A lone tryptophan sits in this site on a DUF3253 domain-containing protein from Alphaproteobacteria, on a helix it shares with a leucine and exposed arginines. The binder is a 91-residue helical minibinder. Every structure is computed, and each effect comes from comparing predicted interfaces, with nothing measured.

Target: MDDVTLKELMLEALEKAGGSSLSPSEFGRAAGGDPSGPKPAWRALLRQIERVAIVLESEGVLVALRKGKPVPISEAKGVIRYGPPPRV

Starting binder: SIFSEREIERFRRDIVRVIRLARRGRLSEDSPVFRRVLRTLRRSGYYDEDDMREVFREAKRAARRGREEYAEVLIDALLEMADPIFDAWDD

A model of the two together, with the target as the first chain:
């Protein structure tokens, strides 16, 4: 899957979430990943999702959250979720 | 990487076994294979105890919707956490 297609699917997933945050696996499932087995298709997307999330972060339309608080993706470690930025 | 090829292979097998146990409703915190997976995650230096607690809390919340939801949320979280470990091996 190319990055442009994934970016559009991730933006659609954020919009459908209505302001809630999503985990990387929730994005992968929304992008059409197979939910079954130890090698589900969304796992293969995890690195691509992070790469596209960095682009979306730079565009101001996505933030990474750790423990409920915004954190730059480049500094993020541990369990991360992605959500819309706080209101401007 | 702090993990040898042999350690990564064992971690892959352990994750498959944990997934199977979870889907059959036989996974417990005392399962040796599960404790090995969690130890490997902690050893990576990427996750702290708050990360582990958050994952279990989220899975327990999902359990209100059914045992299968508990297993799938937990499995997804474990696979997300395992991904950087496989990536770090390649370095």
């Amino acid at each position: 899957m190319d990055d442009v297609t994934l970016k559009e699917l991730m933006l659609e997933a954020l919009e459908k979430a209505g302001g809630s945050s999503l985990s990387p696996s929730e994005f992968g499932r929304a992008a059409g990943g197979d939910p079954s087995g130890p090698k589900p298709a969304w796992r293969a997307l995890l690195r691509q999702i992070e790469r596209v999330a960095i682009v979306l972060e730079s565009e101001g339309v996505l933030v990474a959250l750790r423990k409920g608080k915004p954190v730059p993706i480049s500094e993020a470690k541990g369990v991360i979720r992605y959500g819309p930025p706080p209101r401007v | 990487s702090i993990f040898s090829e042999r350690e990564i292979e064992r971690f892959r097998r352990d994750i498959v076994r944990v997934i199977r146990l979870a889907r059959r409703g036989r996974l417990s915190e005392d399962s040796p294979v599960f404790r090995r997976v969690l130890r490997t995650l902690r050893r990576s230096g990427y996750y702290d105890e708050d990360d582990m607690r958050e994952v279990f809390r989220e899975a327990k919340r999902a359990a209100r919707r059914g045992r299968e939801e508990y297993a799938e949320v937990l499995i997804d979280a474990l696979l997300e956490m395992a991904d950087p470990i496989f990536d770090a091996w390649d370095d």

At the outset, binder helix 4 runs past the target's Arg29, Ser25, Trp42, Arg43, Leu46 and Arg47. The binder loop around Tyr47 and the start of helix 3 meet target loop residues Arg66, Lys67 and Lys77 to Val79. Each design is compared with its parent, the best so far.

The first design is Tyr46Ile/Asp83Leu, which per the model probably boosts affinity. Binder Asp83 lay against target Leu46, an awkward neighbour for a charge; leucine keeps that contact and adds Arg43 and Arg47. Ile46 only grazes target Lys77 and Gly78, where tyrosine made packing and backbone contacts. Position 83 seems the likelier source of the gain, and both substitutions carry forward.

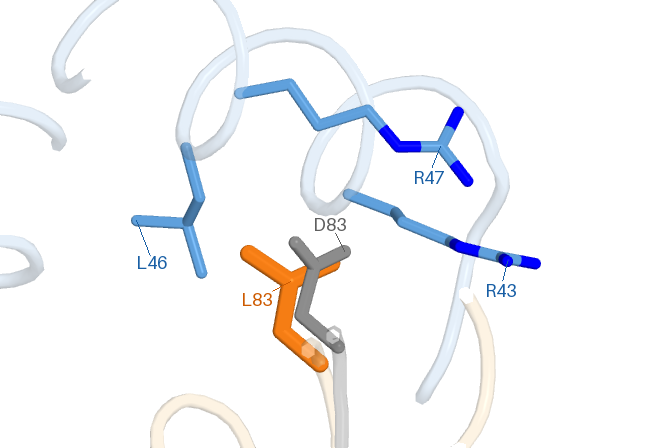
Asp83Leu beside target Arg43, Leu46 and Arg47, with the old side chain gray, the new one orange and target residues blue. In every panel, a dashed line is a polar contact in that particular model; some don't hold up in repeat predictions, and the text doesn't count them.

With Met81Val/Asp90Gln, the binder is predicted to grip far worse. Met81 rested on target Val79, which a short valine may not reach, and glutamine cannot keep Asp90's salt bridge to target Arg43. The variant has no reliable placement, so these are inferences from the parent.

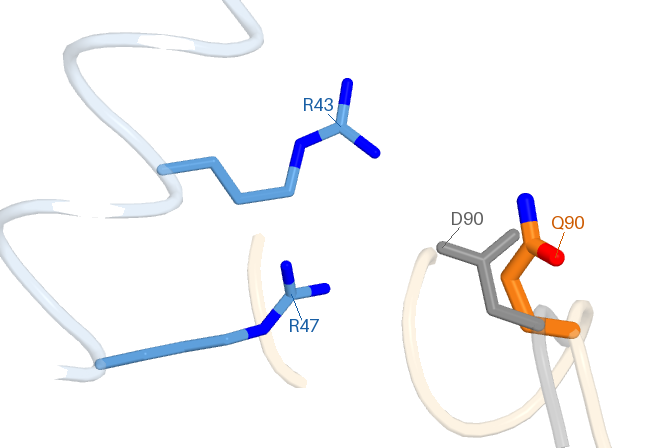
Asp90Gln with target Arg43 and Arg47.

There is reason to expect that Ile19Phe/Leu79Phe weakens binding. In helix 1, Phe19 reaches target Ser36, where isoleucine had no steady partner. Phe79 retains leucine's contact with target Trp42 and adds Lys39. The extra bulk may hold the helices slightly out of place.

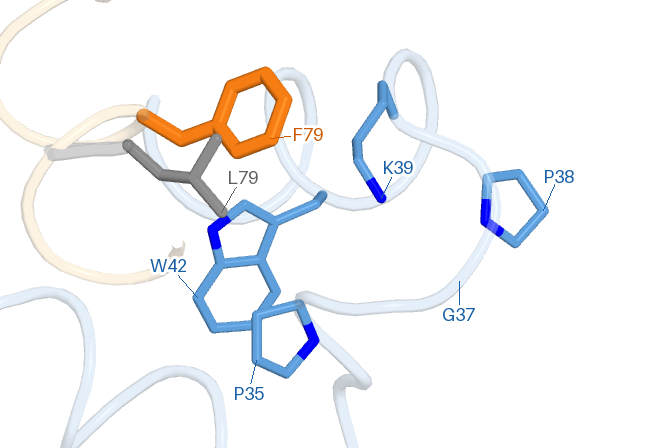
Leu79Phe near target Pro35, Lys39 and Trp42.

Ile19Leu/Glu80Ile probably lowers affinity, according to the model. Leu19 merely brushes target Lys39. Ile80 still lies on target Pro24 and Ser25 and adds Leu46, but forfeits glutamate's hydrogen bonds to Ser25's side chain and backbone. Nonpolar contact seems a poor exchange for them.

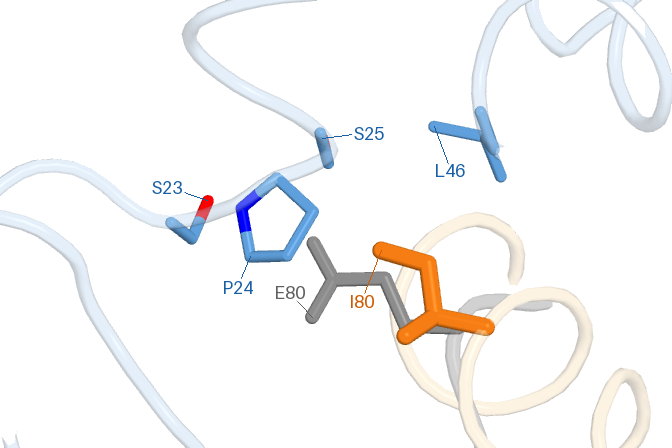
Glu80Ile among target Ser23, Pro24, Ser25 and Leu46.

With Ile19Phe/Glu80Arg, the predicted grip is far worse, and no convincing complex forms. Position 19 had no steady contact to lose. Arginine at 80 puts a positive hydrogen-bond donor where target Ser25 had an acceptor, a plausible cause.

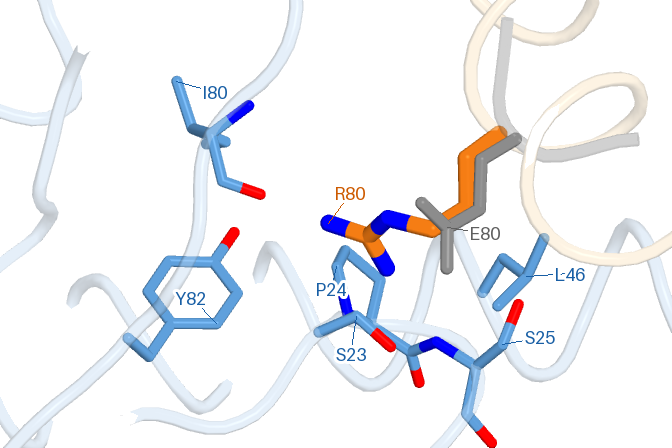
Glu80Arg overlaid on the earlier pose, near target Ser23, Pro24, Ser25 and Leu46.

Val73Gln/Leu83Ser is expected to strengthen binding. Position 73 has no steady target contact either way. Ser83 only skims target Arg43 and Leu46, giving up leucine's packing, while binder Asp87 now lies against target Arg47. Perhaps a small neutral residue lets helix 4 settle better. This becomes the parent.

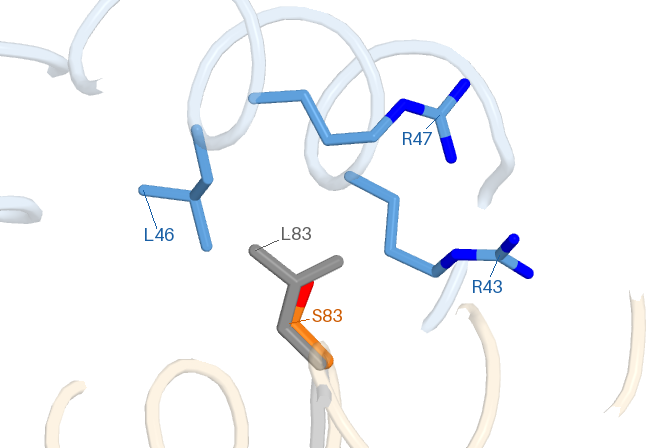
Leu83Ser beside target Arg43, Leu46 and Arg47.

Per the model, Ile15Ala/Asp50Ser probably cuts affinity sharply, leaving the placement uncertain. Serine removes Asp50's salt bridge to target Lys67. Ile15 had no steady target contact, though shrinking it could loosen the binder's own fold.

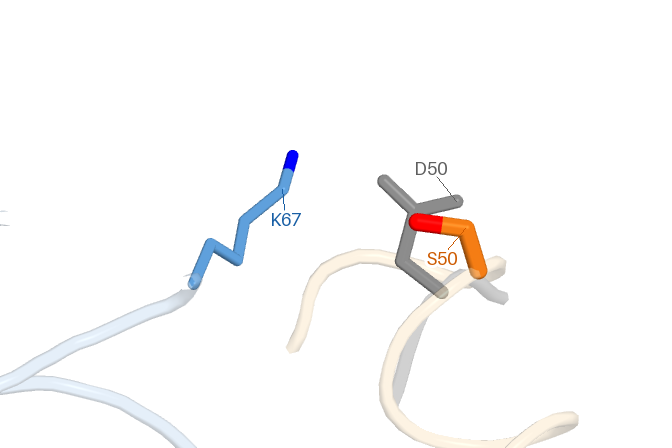
Asp50Ser with target Lys67.

With Tyr47Arg/Glu80Gln, the binder should grip far worse, as the prediction finds no dependable pose. Tyr47 covered target Gly78 and Val79; arginine brings positive charge to an already basic region. Glutamine keeps Glu80's shape but offers target Ser25 a weaker, uncharged acceptor. Either could be responsible.

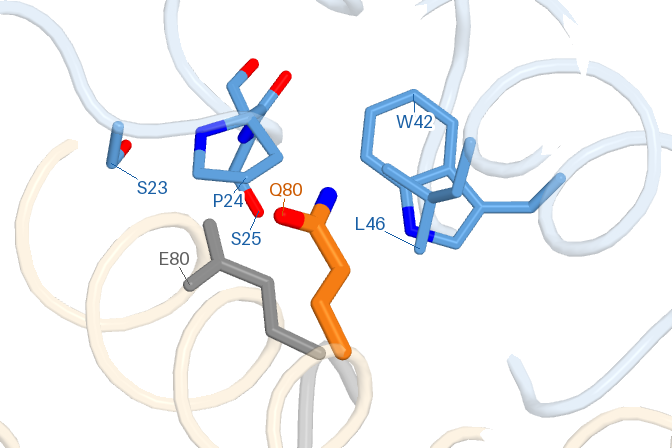
Glu80Gln overlaid on the earlier pose, near target Pro24, Ser25, Trp42 and Leu46.

There is reason to expect that Ile46Lys/Ser83Asp makes binding much weaker. Lys46 grazes only target Gly78 and adds a positive charge near Lys77. Asp83 forms a salt bridge with target Arg43 and sits against Leu46, but binder Asp87 loses its bridges to both Arg43 and Arg47. The new acid may be competing with a better-placed one.

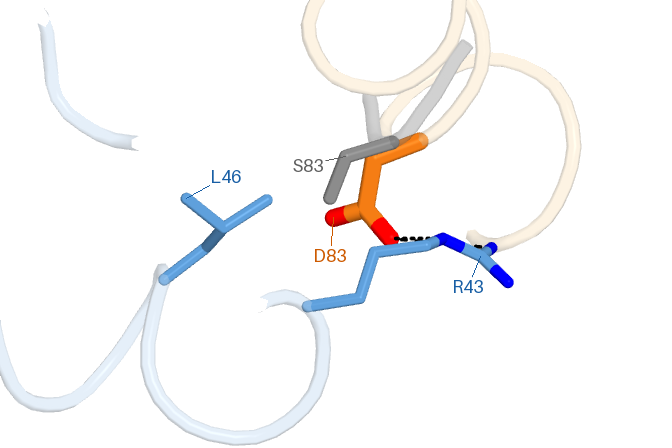
Ser83Asp beside target Arg43 and Leu46.

For Glu80Lys/Asp87Asn, the model suggests a steep drop in affinity and cannot place the binder reliably. Both of these helix 4 acids had partners: Glu80 hydrogen-bonded to target Ser25, and Asp87 bridged target Arg43 and Arg47. Neither replacement supplies the negative charge.

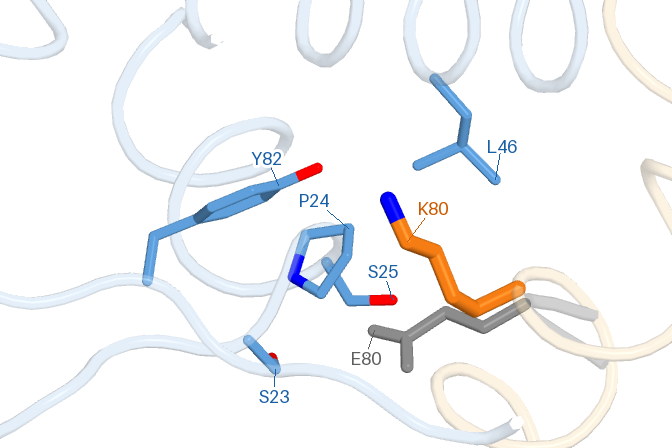
Glu80Lys overlaid on the earlier pose, near target Ser23, Pro24, Ser25 and Leu46.

With Tyr47Leu/Met81Phe, the computed grip is much poorer, with no settled binding mode. Both original side chains lay on target Val79. The replacements are hydrophobic, so shape may be what matters: leucine lacks the flat ring, and phenylalanine lacks methionine's flexibility.

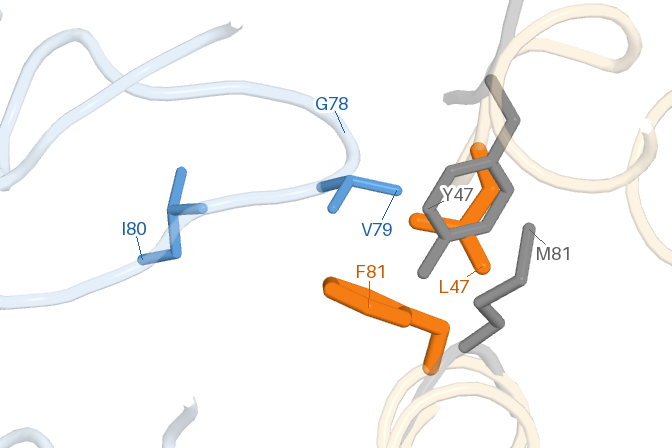
Met81Phe and Tyr47Leu beside target Gly78, Val79 and Ile80.

Asp51Asn/Glu72Met is expected to weaken binding greatly, and its orientation is uncertain. Asp51 paired with target Arg66 and hydrogen-bonded to Val79's backbone, while Glu72 paired with target Arg29. Neutralizing both presumably costs a salt bridge in each part of the site.

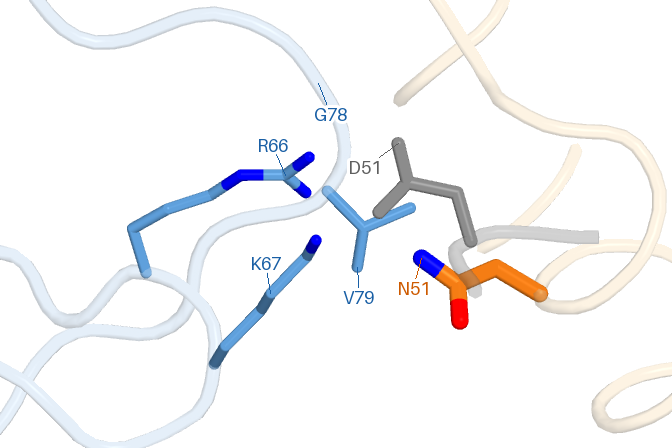
Asp51Asn overlaid on the earlier pose, near target Arg66, Lys67, Gly78 and Val79.

Per the model, Tyr47Ser/Phe86Arg probably lowers affinity a great deal, and no credible complex emerges. Serine is likely too small to cover target Gly78 and Val79. Phe86 lay against target Arg43, a good partner for an aromatic ring, whereas arginine would confront it with like charge.

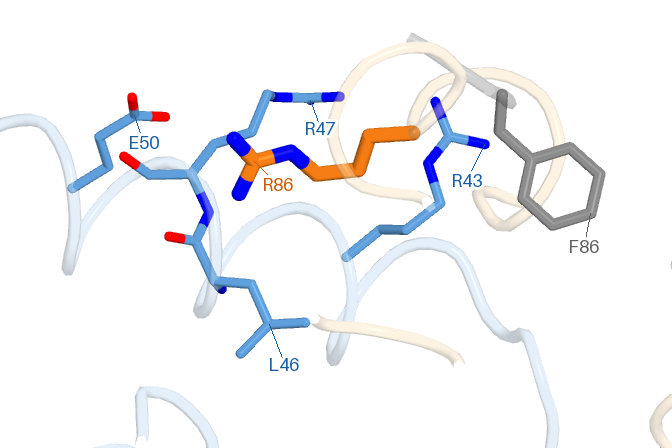
Phe86Arg overlaid on the earlier pose, near target Arg43, Leu46, Arg47 and Glu50.

With Ile75Gln/Glu80Lys, the binder is predicted to hold far less well and has no firm placement. Ile75 made no steady target contact in the parent. Lysine at 80 again removes the acceptor for target Ser25, making it the more obvious suspect.

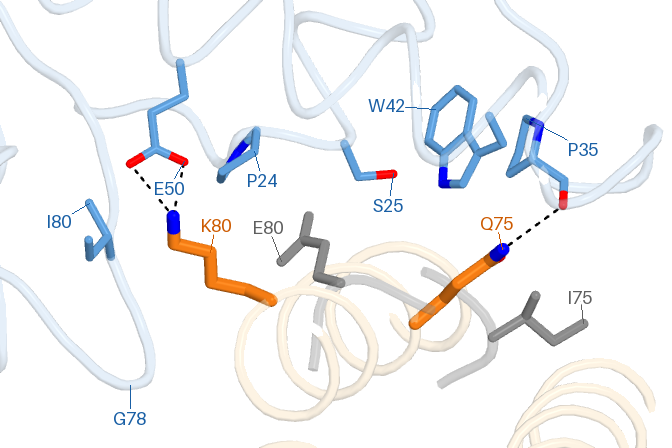
Glu80Lys and Ile75Gln with target residues including Pro24, Ser25, Pro35 and Trp42.

There is reason to expect that Asp50Glu/Asp90Phe makes binding weaker. Glu50 preserves both the packing and the salt bridge with target Lys67. Phe90 hardly touches target Arg43, with which aspartate formed a salt bridge, so that loss is the simpler explanation.

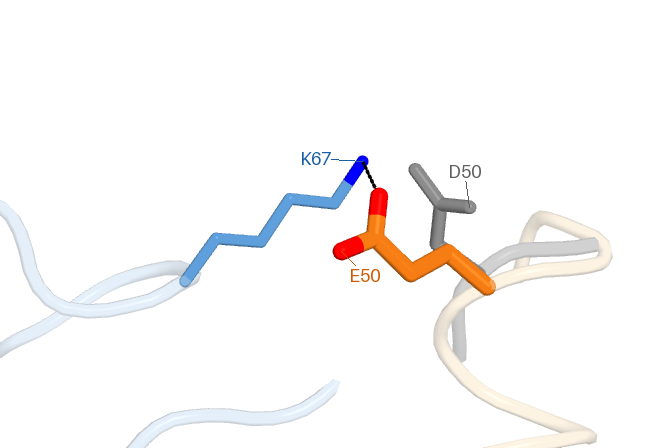
Asp50Glu with target Lys67.

Ile19Thr/Glu80Ile probably reduces affinity severely in the model, which settles on no pose. Ile19 had no steady partner, and isoleucine at 80 cannot hydrogen-bond to target Ser25. The penalty exceeds that of Ile19Leu/Glu80Ile, but both the parent and the accompanying substitution differ.

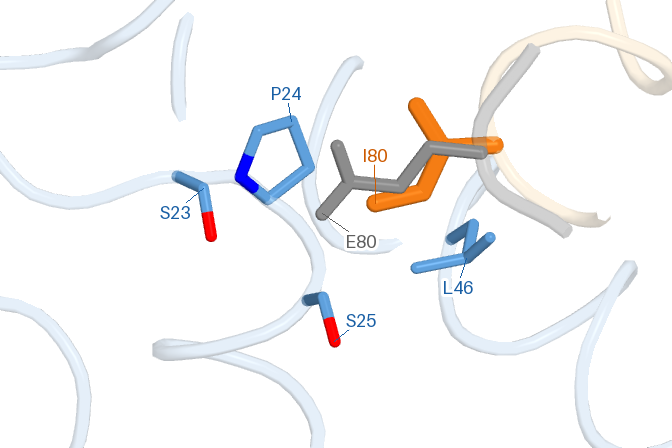
Glu80Ile among target Ser23, Pro24, Ser25 and Leu46.

With Tyr47Arg/Ser83Asp, the expected grip is far worse and the docking unreliable. The ring covering target Gly78 and Val79 goes, and an acid returns beside target Leu46. Each has already appeared in a poorly ranked pair, so this design cannot separate them.

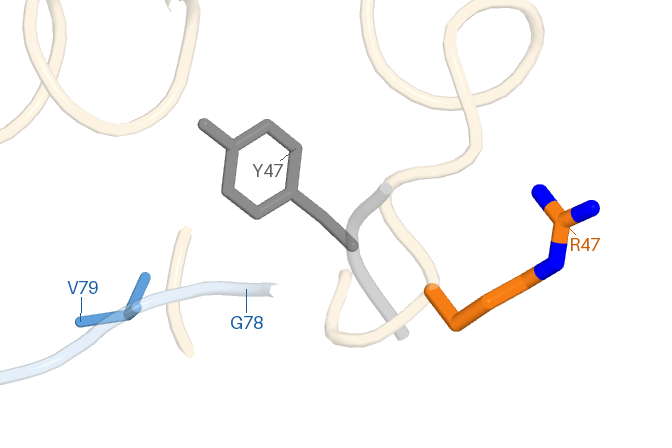
Tyr47Arg overlaid on the earlier pose, beside target Gly78 and Val79.

Lys60Arg/Leu79Ala is expected to make binding stronger. Position 60, in helix 3, has no steady target contact before or after. Leu79 rested on target Pro35 and Trp42; alanine lightly touches these and Leu46, and binder Asp76 now packs against target Arg29. Together with the phenylalanine result, this suggests that less bulk lets helix 4 seat better, though neither substitution was tried alone. This is the new parent.

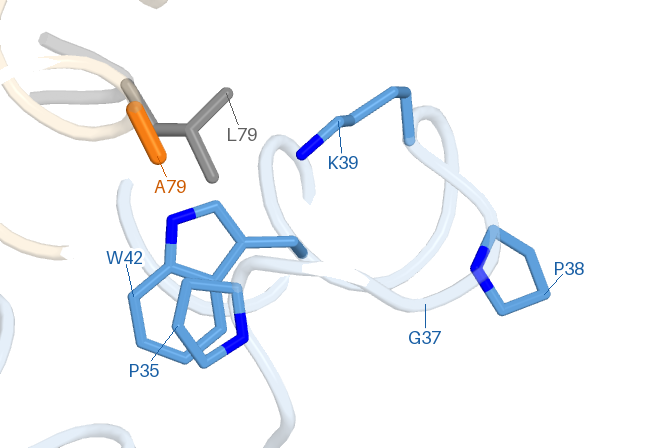
Leu79Ala near target Pro35, Lys39 and Trp42.

Per the model, Ile19Val/Gly45Ser probably lowers affinity markedly, leaving no trustworthy pose. In this parent, Ile19 touches target Ser36 and Gly45 makes a backbone hydrogen bond to target Lys77. Valine shortens the reach, and serine may disfavor a loop conformation that glycine allows.

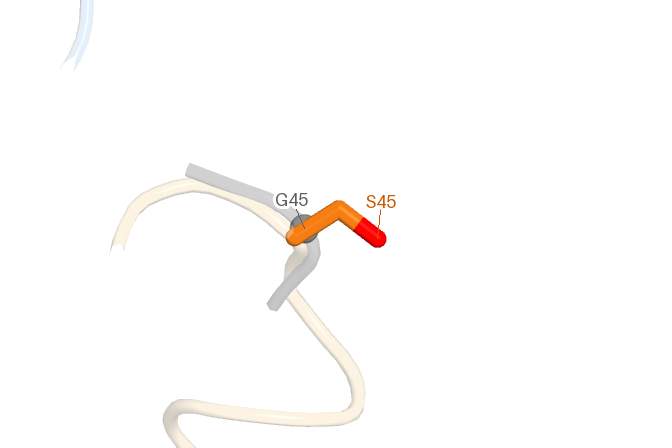
Gly45Ser overlaid on the earlier pose, with no target residue close enough to draw.

The best design overall is the Lys60Arg/Leu79Ala variant, carrying Tyr46Ile/Lys60Arg/Val73Gln/Leu79Ala/Asp83Ser relative to the start. It is predicted to bind far better than the starting binder, with a confidently modelled interface.

Final binder: SIFSEREIERFRRDIVRVIRLARRGRLSEDSPVFRRVLRTLRRSGIYDEDDMREVFREARRAARRGREEYAEQLIDALAEMASPIFDAWDD

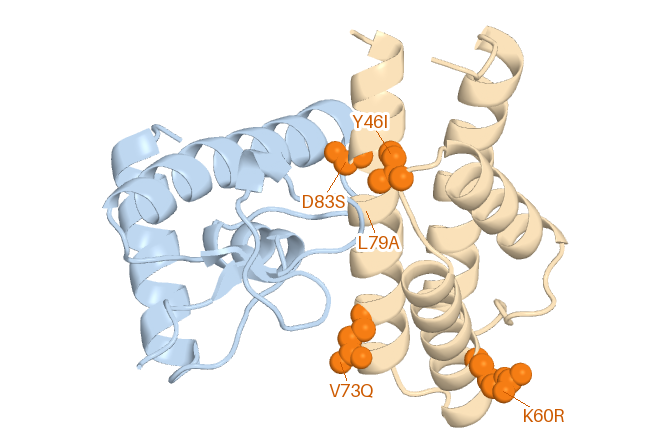
The whole final complex, with the target pale blue, the binder pale orange and side chains that differ from the start as orange spheres.

Since every substitution came in a pair, the preferences at single positions are inferred. Above all, the predictions favor well-placed acids against this basic surface. Binder Asp48, Asp50 and Asp51 meet target Arg66 and Lys67, Glu72 and Asp76 meet Arg29, Asp87 bridges Arg43 and Arg47, and Asp90 also engages Arg43. Binder Glu80 hydrogen-bonds to target Ser25, and every design replacing it fares worse.

They also favor specific nonpolar shapes: binder Tyr47 over target Gly78 and Val79, Met81 on Val79, and Phe86 against Arg43. The binder's loop bonds to target Lys77 and Gly78 through the backbone of Gly45 and Ile46. Facing target Trp42 and Leu46, small uncharged side chains do best, with alanine at binder position 79 and serine at 83.

The predictions argue against neutralizing the paired acids, adding positive charge at the interface, losing Tyr47's ring or putting bulk at 79. They also disfavor an acid at 83, where a new salt bridge appears to come at the expense of better ones.